# Reading an Interface Through Replacements: A Minibinder Against UPF0235 Protein EKL02_04625

The target is UPF0235 protein EKL02_04625 from Burkholderiales, and the binder is a 64-residue minibinder.

Target sequence: MSRKEGKPATACLRLQVQVMPNAKRTGVAGMHGDALKIRLQAQPVEGKANEALVRFVADALALPKSAVAVSHGATSRRKLLEIVAPGMTTESVREALLARANAE

Starting binder sequence: SNGFYIDANLEERPIKEGTLEELEAAVKEREDFLKKNPNAPEELKRSKRRMRREALEEIERRRQ

Backbone model:
Amino acid sequence: MSRKEGKPATACLRLQVQVMPNAKRTGVAGMHGDALKIRLQAQPVEGKANEALVRFVADALALPKSAVAVSHGATSRRKLLEIVAPGMTTESVREALLARANAE
Amino acid sequence: SNGFYIDANLEERPIKEGTLEELEAAVKEREDFLKKNPNAPEELKRSKRRMRREALEEIERRRQ
């Protein structure tokens, strides 16, 4: 009898973020309602803020960049990220990102 | 029937609560995502395909 190794039931998470562009440095700035506030150094130029956001979140969660996508709100400060993070919940992702708040 | 769509406030709503216009927009959003993100993880692409199918099924149900 061989043991079957199953995949996690689901790994696709949705995270609301509110982007604060033109910041002096990128970082987590707390919550606004259900949305995580994220400061970005990036200018509000086509695609650059989204790229910076994806890079920051992927790095903070130790995920490849491809595991993080902006699914809604590409031209808005309020965005929805979809994240493939096996073994995490949206709550644990928020907690991990908030732990980086006030980091220098 | 147990699926959801993303409304204008970026919130998940049950598909049964969506207007036809909202469900059609949800179908298009998922199609556009798959076209624009061919290298996305398979789990995410599978989720988008499932959600598209669920929205289409509800649209068809209302036509009957």

All structures and binding outcomes described here are computed, not measured, so experiments might tell a different story. Each candidate is compared with the reference, meaning the best-ranked design at that point; at the outset this is the starting design.

## 1. Asn9 to Glu, Glu11 to Gln, Glu12 to Asp, Glu29 to Gln

It seems that the combination of Asn9 to Glu, Glu11 to Gln, Glu12 to Asp and Glu29 to Gln, when placed in the reference, is unfavorable to predicted binding. In the reference, binder strand 2 holds Asn9 and Glu11, which make only slight contact with the target's Gln16, and Glu12, which forms a salt bridge with target Arg14. Glu29, on helix 1, lies against target His72. For the candidate, the model does not settle on a trustworthy placement, so its new contacts cannot be read. Aspartate keeps the negative charge of Glu12 on a shorter side chain, which may suit Arg14 less well, but four replacements together leave the cause open. The reference is unchanged.

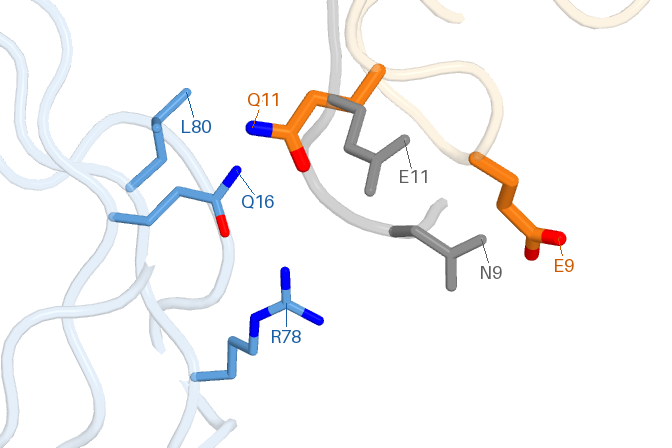
Binder replacements Asn9 to Glu and Glu11 to Gln, laid onto the earlier design's pose, with old side chains in gray, new ones in orange and target residues Gln16, Arg78 and Leu80 in blue. In every panel, a dashed line is a polar contact in that particular model; a bond that most other predictions lack is treated as absent in the text.

## 2. Pro41 to Asn

The effect of Pro41 to Asn on predicted binding, judged against the reference, is an improvement. Residue 41 sits in the loop before binder helix 2. As proline it rests on target Ser66, Ala67 and Val84. As asparagine it keeps Val84 and gains a hydrogen bond between its own backbone and that of Ser66. Proline's backbone is less able to hydrogen-bond than asparagine's, which probably accounts for the gain. Asn41 is carried forward in the new reference.

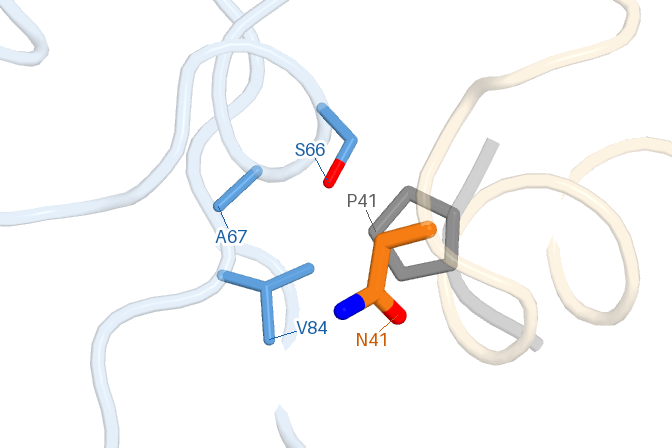
Binder replacement Pro41 to Asn, with target residues Ser66, Ala67 and Val84.

## 3. Arg30 to Asp, Lys36 to Glu, Glu43 to Ile, Lys48 to His

If Arg30 to Asp, Lys36 to Glu, Glu43 to Ile and Lys48 to His are made together, binding to the target is predicted to be better. Residues 30 and 36, on helix 1, have no steady target contact before or after. On helix 2, Glu43 only grazes target Cys12, while Ile43 settles against Thr10 and Val84. Lys48 gives up its salt bridge with target Glu82, and His48 instead hydrogen-bonds to Glu82 and lies against it. Nearby, the binder's Ile6 gains contact with target Arg14 as Phe4 loses it. Removing a charge beside nonpolar Val84 may help, though no single replacement can be credited. All four are carried forward.

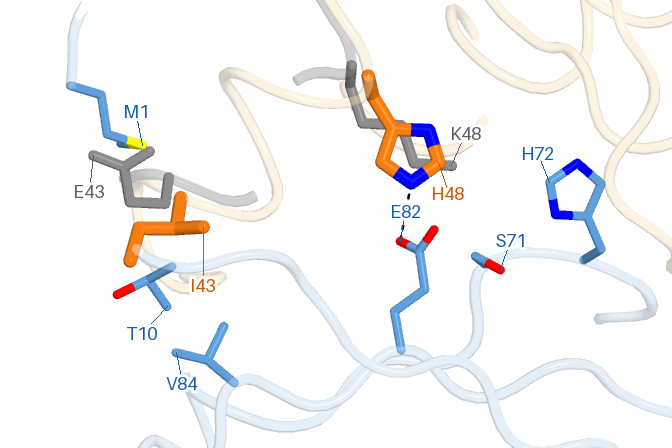
Binder replacements Lys48 to His and Glu43 to Ile, with target residues Met1, Thr10, Ser71, His72, Glu82 and Val84.

## 4. Leu10 to Gly, Glu29 to Gln, Asn41 to Pro, His48 to Tyr

Here Leu10 to Gly, Glu29 to Gln, Asn41 to Pro and His48 to Tyr are examined together. Predicted binding to the target is greatly diminished by them. On strand 2, residue 10 keeps its backbone hydrogen bond to target Gln16, but glycine loses leucine's contacts with Gln16, Arg78, Lys79 and Leu80. Pro41 loses the backbone hydrogen bond with Ser66. The other two positions look sound: Gln29 stays on His72 and adds a hydrogen bond to the backbone of Ser71, while Tyr48 hydrogen-bonds to both Ser71 and Glu82. Glycine has no side chain to cover the target, a likely part of the loss, though the four effects are not separated. The reference stands.

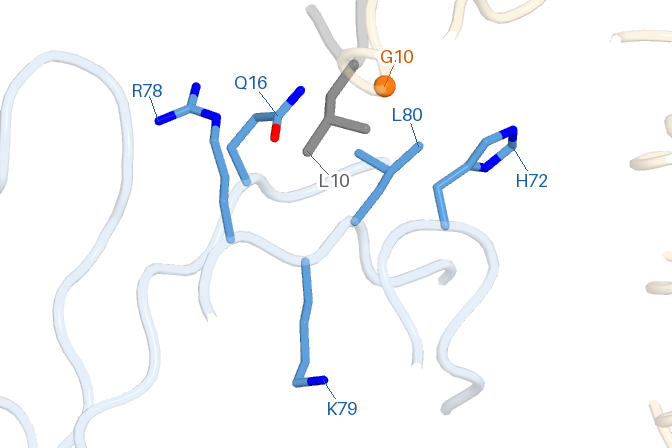
Binder replacement Leu10 to Gly, with target residues Gln16, His72, Arg78, Lys79 and Leu80.

## 5. Asn39 to Gly, Arg53 to Glu

Let's talk about Asn39 to Gly together with Arg53 to Glu. The pair doesn't noticeably change predicted binding to the target. Residue 39, in the loop between the helices, brushes target Ser66 both as asparagine and as glycine. Residue 53, on helix 2, has no steady target contact in either form, even though its charge is reversed. Side chains that make so little contact probably have little to lose. The reference is retained.

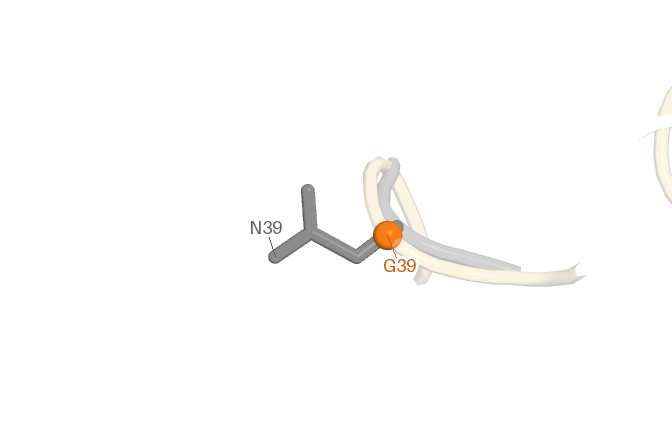
Binder replacement Asn39 to Gly, with no target residue close enough to be drawn.

## 6. Lys45 to Leu

It seems that Lys45 to Leu, when placed in the reference, is inconsequential for predicted binding. Residue 45 lies on helix 2, and neither the charged lysine nor the nonpolar leucine has a steady target contact. A greasy side chain presumably offers little at an interface it does not reach. Lys45 stays in the reference.

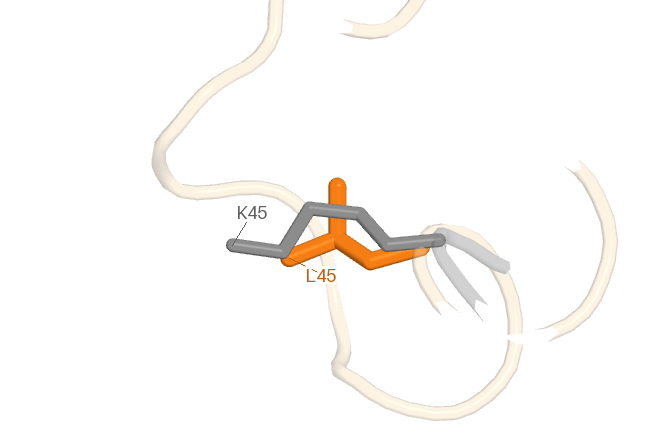
Binder replacement Lys45 to Leu, with no target residue close enough to be drawn.

## 7. Glu11 to Asn, Glu29 to Arg

The effect of Glu11 to Asn with Glu29 to Arg on predicted binding, judged against the reference, is an improvement. On strand 2, Glu11 merely grazes target Gln16, whereas Asn11 hydrogen-bonds to it. On helix 1, Glu29 lies against target His72; Arg29 keeps that contact, and its side chain adds a hydrogen bond to the backbone of Ser71. Phe4 regains contact with Arg14, while Phe33 loses Val70. The two new polar contacts plausibly contribute, but their shares are unknown. Asn11 and Arg29 are both carried forward.

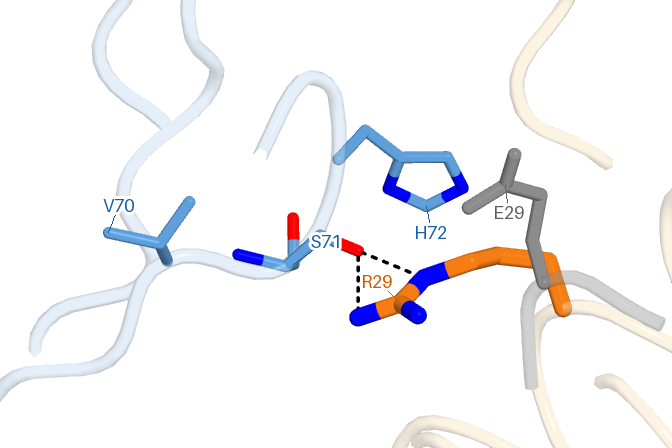
Binder replacement Glu29 to Arg, with target residues Val70, Ser71 and His72.

## 8. Ile43 to His

If Ile43 to His is made, binding to the target is predicted to be comparable. On helix 2, Ile43 lies against target Val84. His43 keeps that contact and adds Thr10, while Phe4, elsewhere on the binder, loses its contact with Arg14. Histidine's ring can still cover a nonpolar neighbor, which may be why the exchange is tolerated. The reference keeps Ile43.

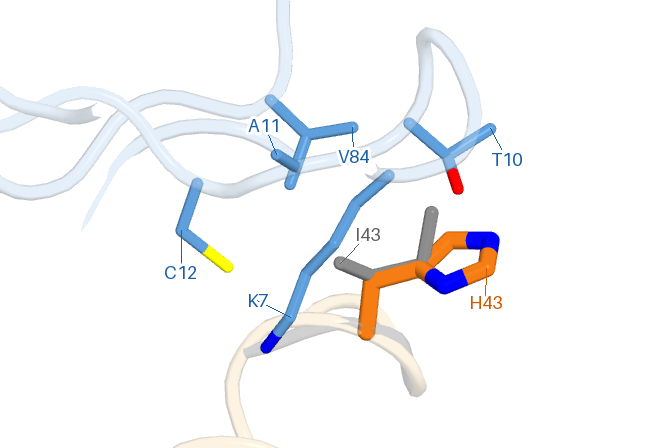
Binder replacement Ile43 to His, with target residues Lys7, Thr10, Ala11, Cys12 and Val84.

## 9. Asn41 to Leu, Met51 to Phe

Here Asn41 to Leu is examined alongside Met51 to Phe. Predicted binding to the target is diminished by the pair. Leu41 preserves the loop's backbone hydrogen bond with Ser66 and touches more of the target, adding Ser66 and Ala67 to Val84. Phe51, on helix 2, still grazes Arg14 but no longer Glu82. Elsewhere, Phe4 loses Arg14, and both Leu10 and Asn11 lose contacts with Gln16, although Arg29 and Phe33 gain contacts with Val70. The losses on the strands may outweigh the larger nonpolar contact in the loop; which replacement causes them is unclear. The reference does not change.

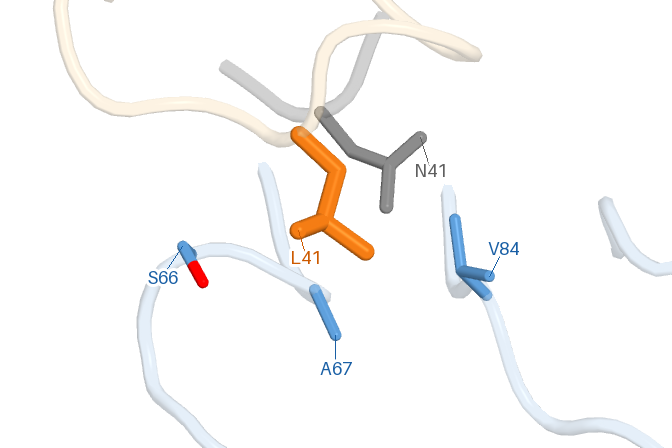
Binder replacement Asn41 to Leu, with target residues Ser66, Ala67 and Val84.

## 10. Arg46 to Glu, His48 to Leu

Let's talk about Arg46 to Glu combined with His48 to Leu. The pair hurts predicted binding to the target badly. Both residues are on helix 2. Residue 46 has no steady target contact in either form. His48 hydrogen-bonds to target Glu82 and lies against it, whereas Leu48 only grazes it. Phe4 also loses Arg14, and Arg29 loses its hydrogen bond to Ser71, despite new contacts from Ser47 to Cys12 and from Met51 to Arg14. Leucine cannot hydrogen-bond through its side chain, a poor match for charged Glu82, though the role of Arg46 remains unresolved. The reference holds.

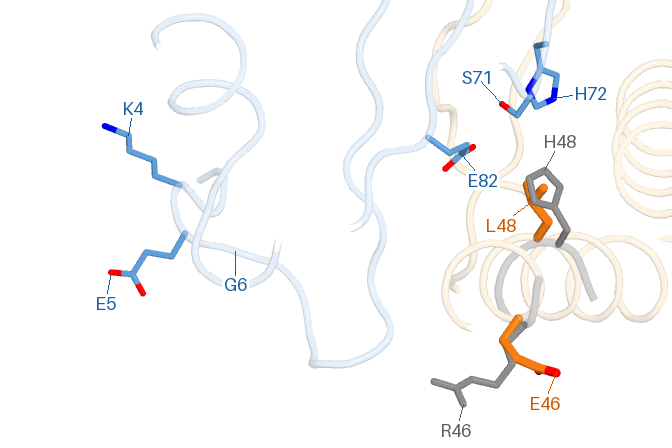
Binder replacements His48 to Leu and Arg46 to Glu, with target residues Lys4, Glu5, Gly6, Ser71, His72 and Glu82.

## 11. Phe4 to Arg, Leu10 to His, Glu12 to Trp, Arg53 to Tyr

It seems that Phe4 to Arg, Leu10 to His, Glu12 to Trp and Arg53 to Tyr, when placed together in the reference, are strongly unfavorable to predicted binding. On strand 1, Arg4 loses Phe4's contact with target Arg14. On strand 2, His10 loses the backbone hydrogen bond to Gln16 and the contacts with Gln16 and Arg78, and Trp12 touches Arg14 without a salt bridge. Asn11 loses its hydrogen bond to Gln16 as well. Residue 53 makes no steady contact either way. Replacing a negative charge beside Arg14 with a neutral ring is a likely contributor, one among several. None of the four is kept.

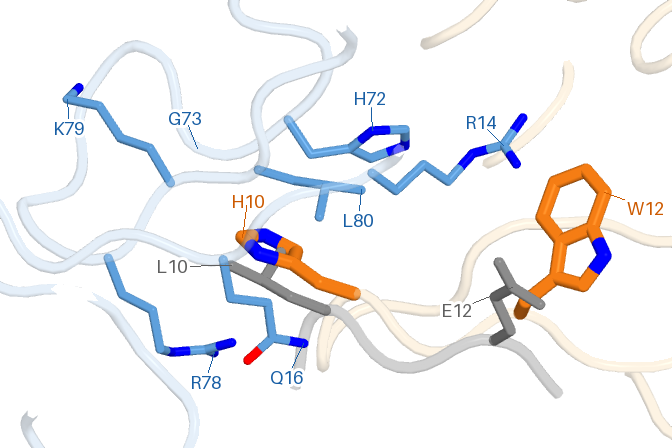
Binder replacements Leu10 to His and Glu12 to Trp, with target residues Arg14, Gln16, His72, Gly73, Arg78, Lys79 and Leu80.

## 12. Leu44 to Gln

The effect of Leu44 to Gln on predicted binding, judged against the reference, is a large reduction. Leu44, on helix 2, lies against target Cys12, Glu82 and Val84. Gln44 still touches Cys12 and Val84, and its side chain even hydrogen-bonds to the backbone of Ala67 and Glu82. However, the backbone hydrogen bond between Asn41 and Ser66 disappears. A polar amide probably suits this largely nonpolar spot poorly, and here the replacement stands alone, so the loss belongs to it. Leu44 remains in the reference.

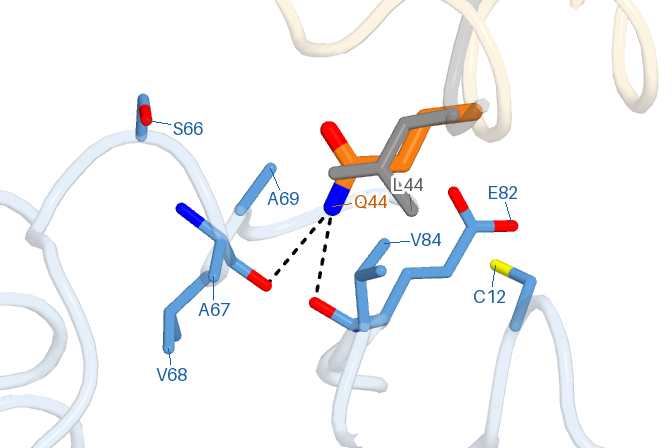
Binder replacement Leu44 to Gln, with target residues Cys12, Ser66, Ala67, Val68, Ala69, Glu82 and Val84.

## 13. Phe4 to Trp, Phe33 to Tyr, Ile43 to Val, Arg46 to Asn

If Phe4 to Trp, Phe33 to Tyr, Ile43 to Val and Arg46 to Asn are made together, binding to the target is predicted to be much poorer. Trp4 moves from target Arg14 to Lys7. On helix 1, Tyr33 keeps Ser71 but loses Ala69. Val43 holds Val84 and adds Ala11, and residue 46 remains without steady contact. Arg29 loses His72, and Asn41 loses both Ser66 and Val84. Tyrosine's added hydroxyl may fit poorly beside nonpolar Ala69, but the combination hides each share. The reference is untouched.

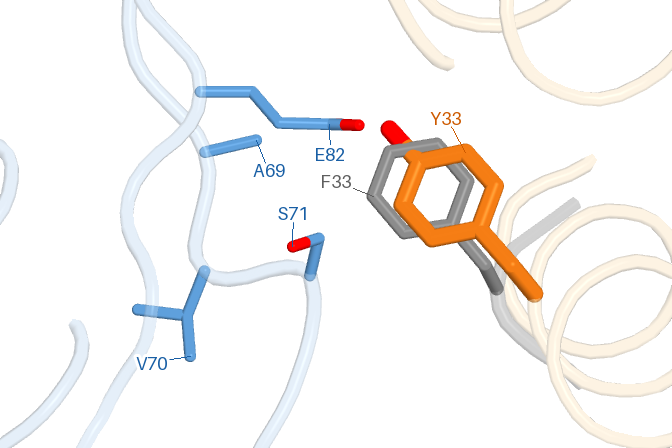
Binder replacement Phe33 to Tyr, with target residues Ala69, Val70, Ser71 and Glu82.

## 14. Arg29 to Tyr, Arg46 to Phe

Here Arg29 to Tyr and Arg46 to Phe are examined. Predicted binding to the target is severely diminished by the pair. Tyr29 still lies against target His72 but loses the hydrogen bond to the backbone of Ser71. Residue 46 has no steady contact before or after, and Phe4 loses Arg14. The missing hydrogen bond may matter, yet the contacts do not fully explain so large a drop. Both arginines stay in the reference.

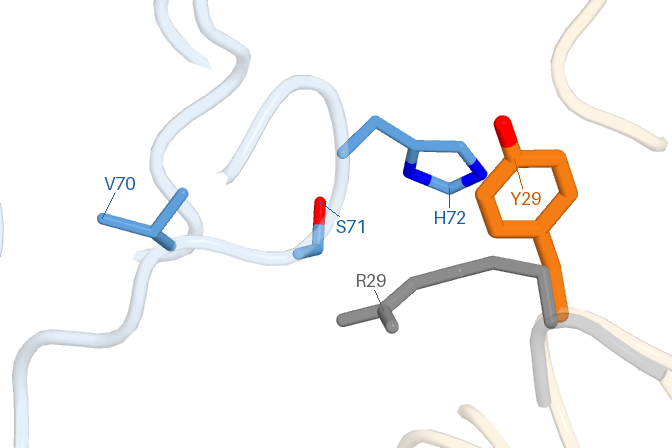
Binder replacement Arg29 to Tyr, with target residues Val70, Ser71 and His72.

## 15. Arg50 to Trp, Arg53 to Lys

Let's talk about Arg50 to Trp with Arg53 to Lys. The pair doesn't noticeably change predicted binding to the target. Both positions are on helix 2, and neither has a steady target contact in either form. Even a large aromatic ring seems to add little where it finds no lasting partner. The reference is kept as it is.

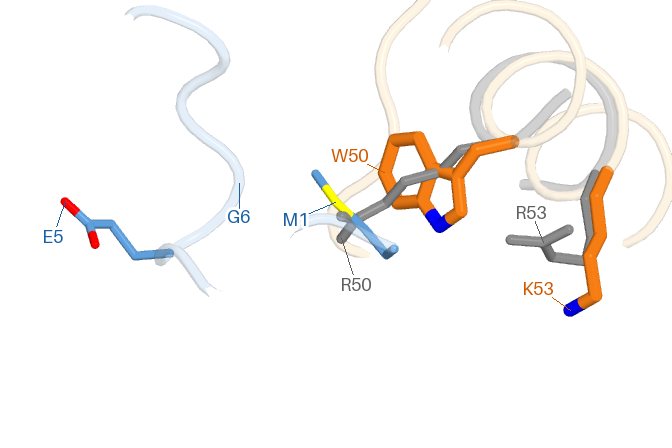
Binder replacements Arg50 to Trp and Arg53 to Lys, with target residues Met1, Glu5 and Gly6.

## 16. Ala40 to Ser

It seems that Ala40 to Ser, when placed in the reference, is inconsequential for predicted binding. Ala40, in the loop next to Asn41, brushes target Ser66; Ser40 brushes Ser66 and Ala69. The added hydroxyl is small and forms no recorded hydrogen bond, consistent with the lack of effect. Ala40 stays.

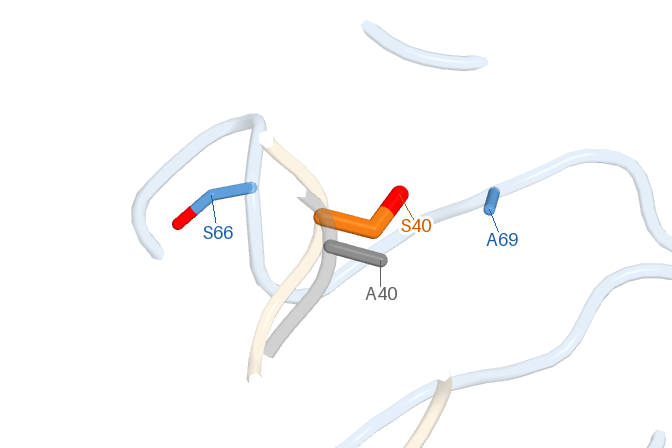
Binder replacement Ala40 to Ser, with target residues Ser66 and Ala69.

## The final design and what this target wants

The best design is the reference established by candidate 7. It carries Asn11, Arg29, Asp30, Glu36, Asn41, Ile43 and His48, and is predicted to bind far better than the starting design.

Final binder sequence: SNGFYIDANLNERPIKEGTLEELEAAVKRDEDFLKENPNANEILKRSHRRMRREALEEIERRRQ

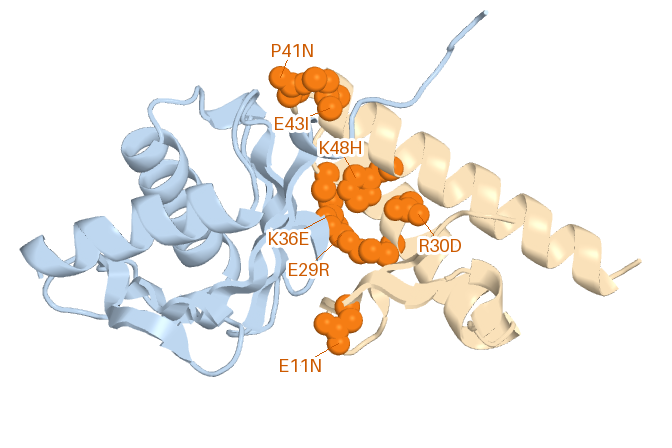
The whole final complex, with the target in pale blue, the binder in pale orange and the side chains that differ from the start as orange spheres.

The clearest lesson is at position 44, where the predictions favor a nonpolar leucine against Cys12 and Val84; glutamine alone is costly despite its new hydrogen bonds. Position 41 favors asparagine over proline, and its backbone hydrogen bond to Ser66 is the likely reason. Leucine keeps that bond, yet fares worse in a pair.

Other lessons are less certain because replacements came together. Position 10 appears to want leucine's nonpolar bulk, position 12 a negative charge facing Arg14, and position 11 a small polar side chain for Gln16. Position 29 suits a side chain that reaches the backbone of Ser71 while covering His72, as arginine does. Position 48 suits one that hydrogen-bonds to Glu82, such as histidine. Phenylalanine is the safer choice at 4 and 33. Position 43 accepts isoleucine or histidine.

What to avoid, on these predictions, is a polar side chain at 44, proline at 41 and, more tentatively, loss of the charge at 12 or of the bulk at 10. Positions 39, 40, 45, 50 and 53 tolerate change but offer little gain. Position 46 remains an open question: it touches nothing steadily, yet was replaced only in candidates that fared far worse.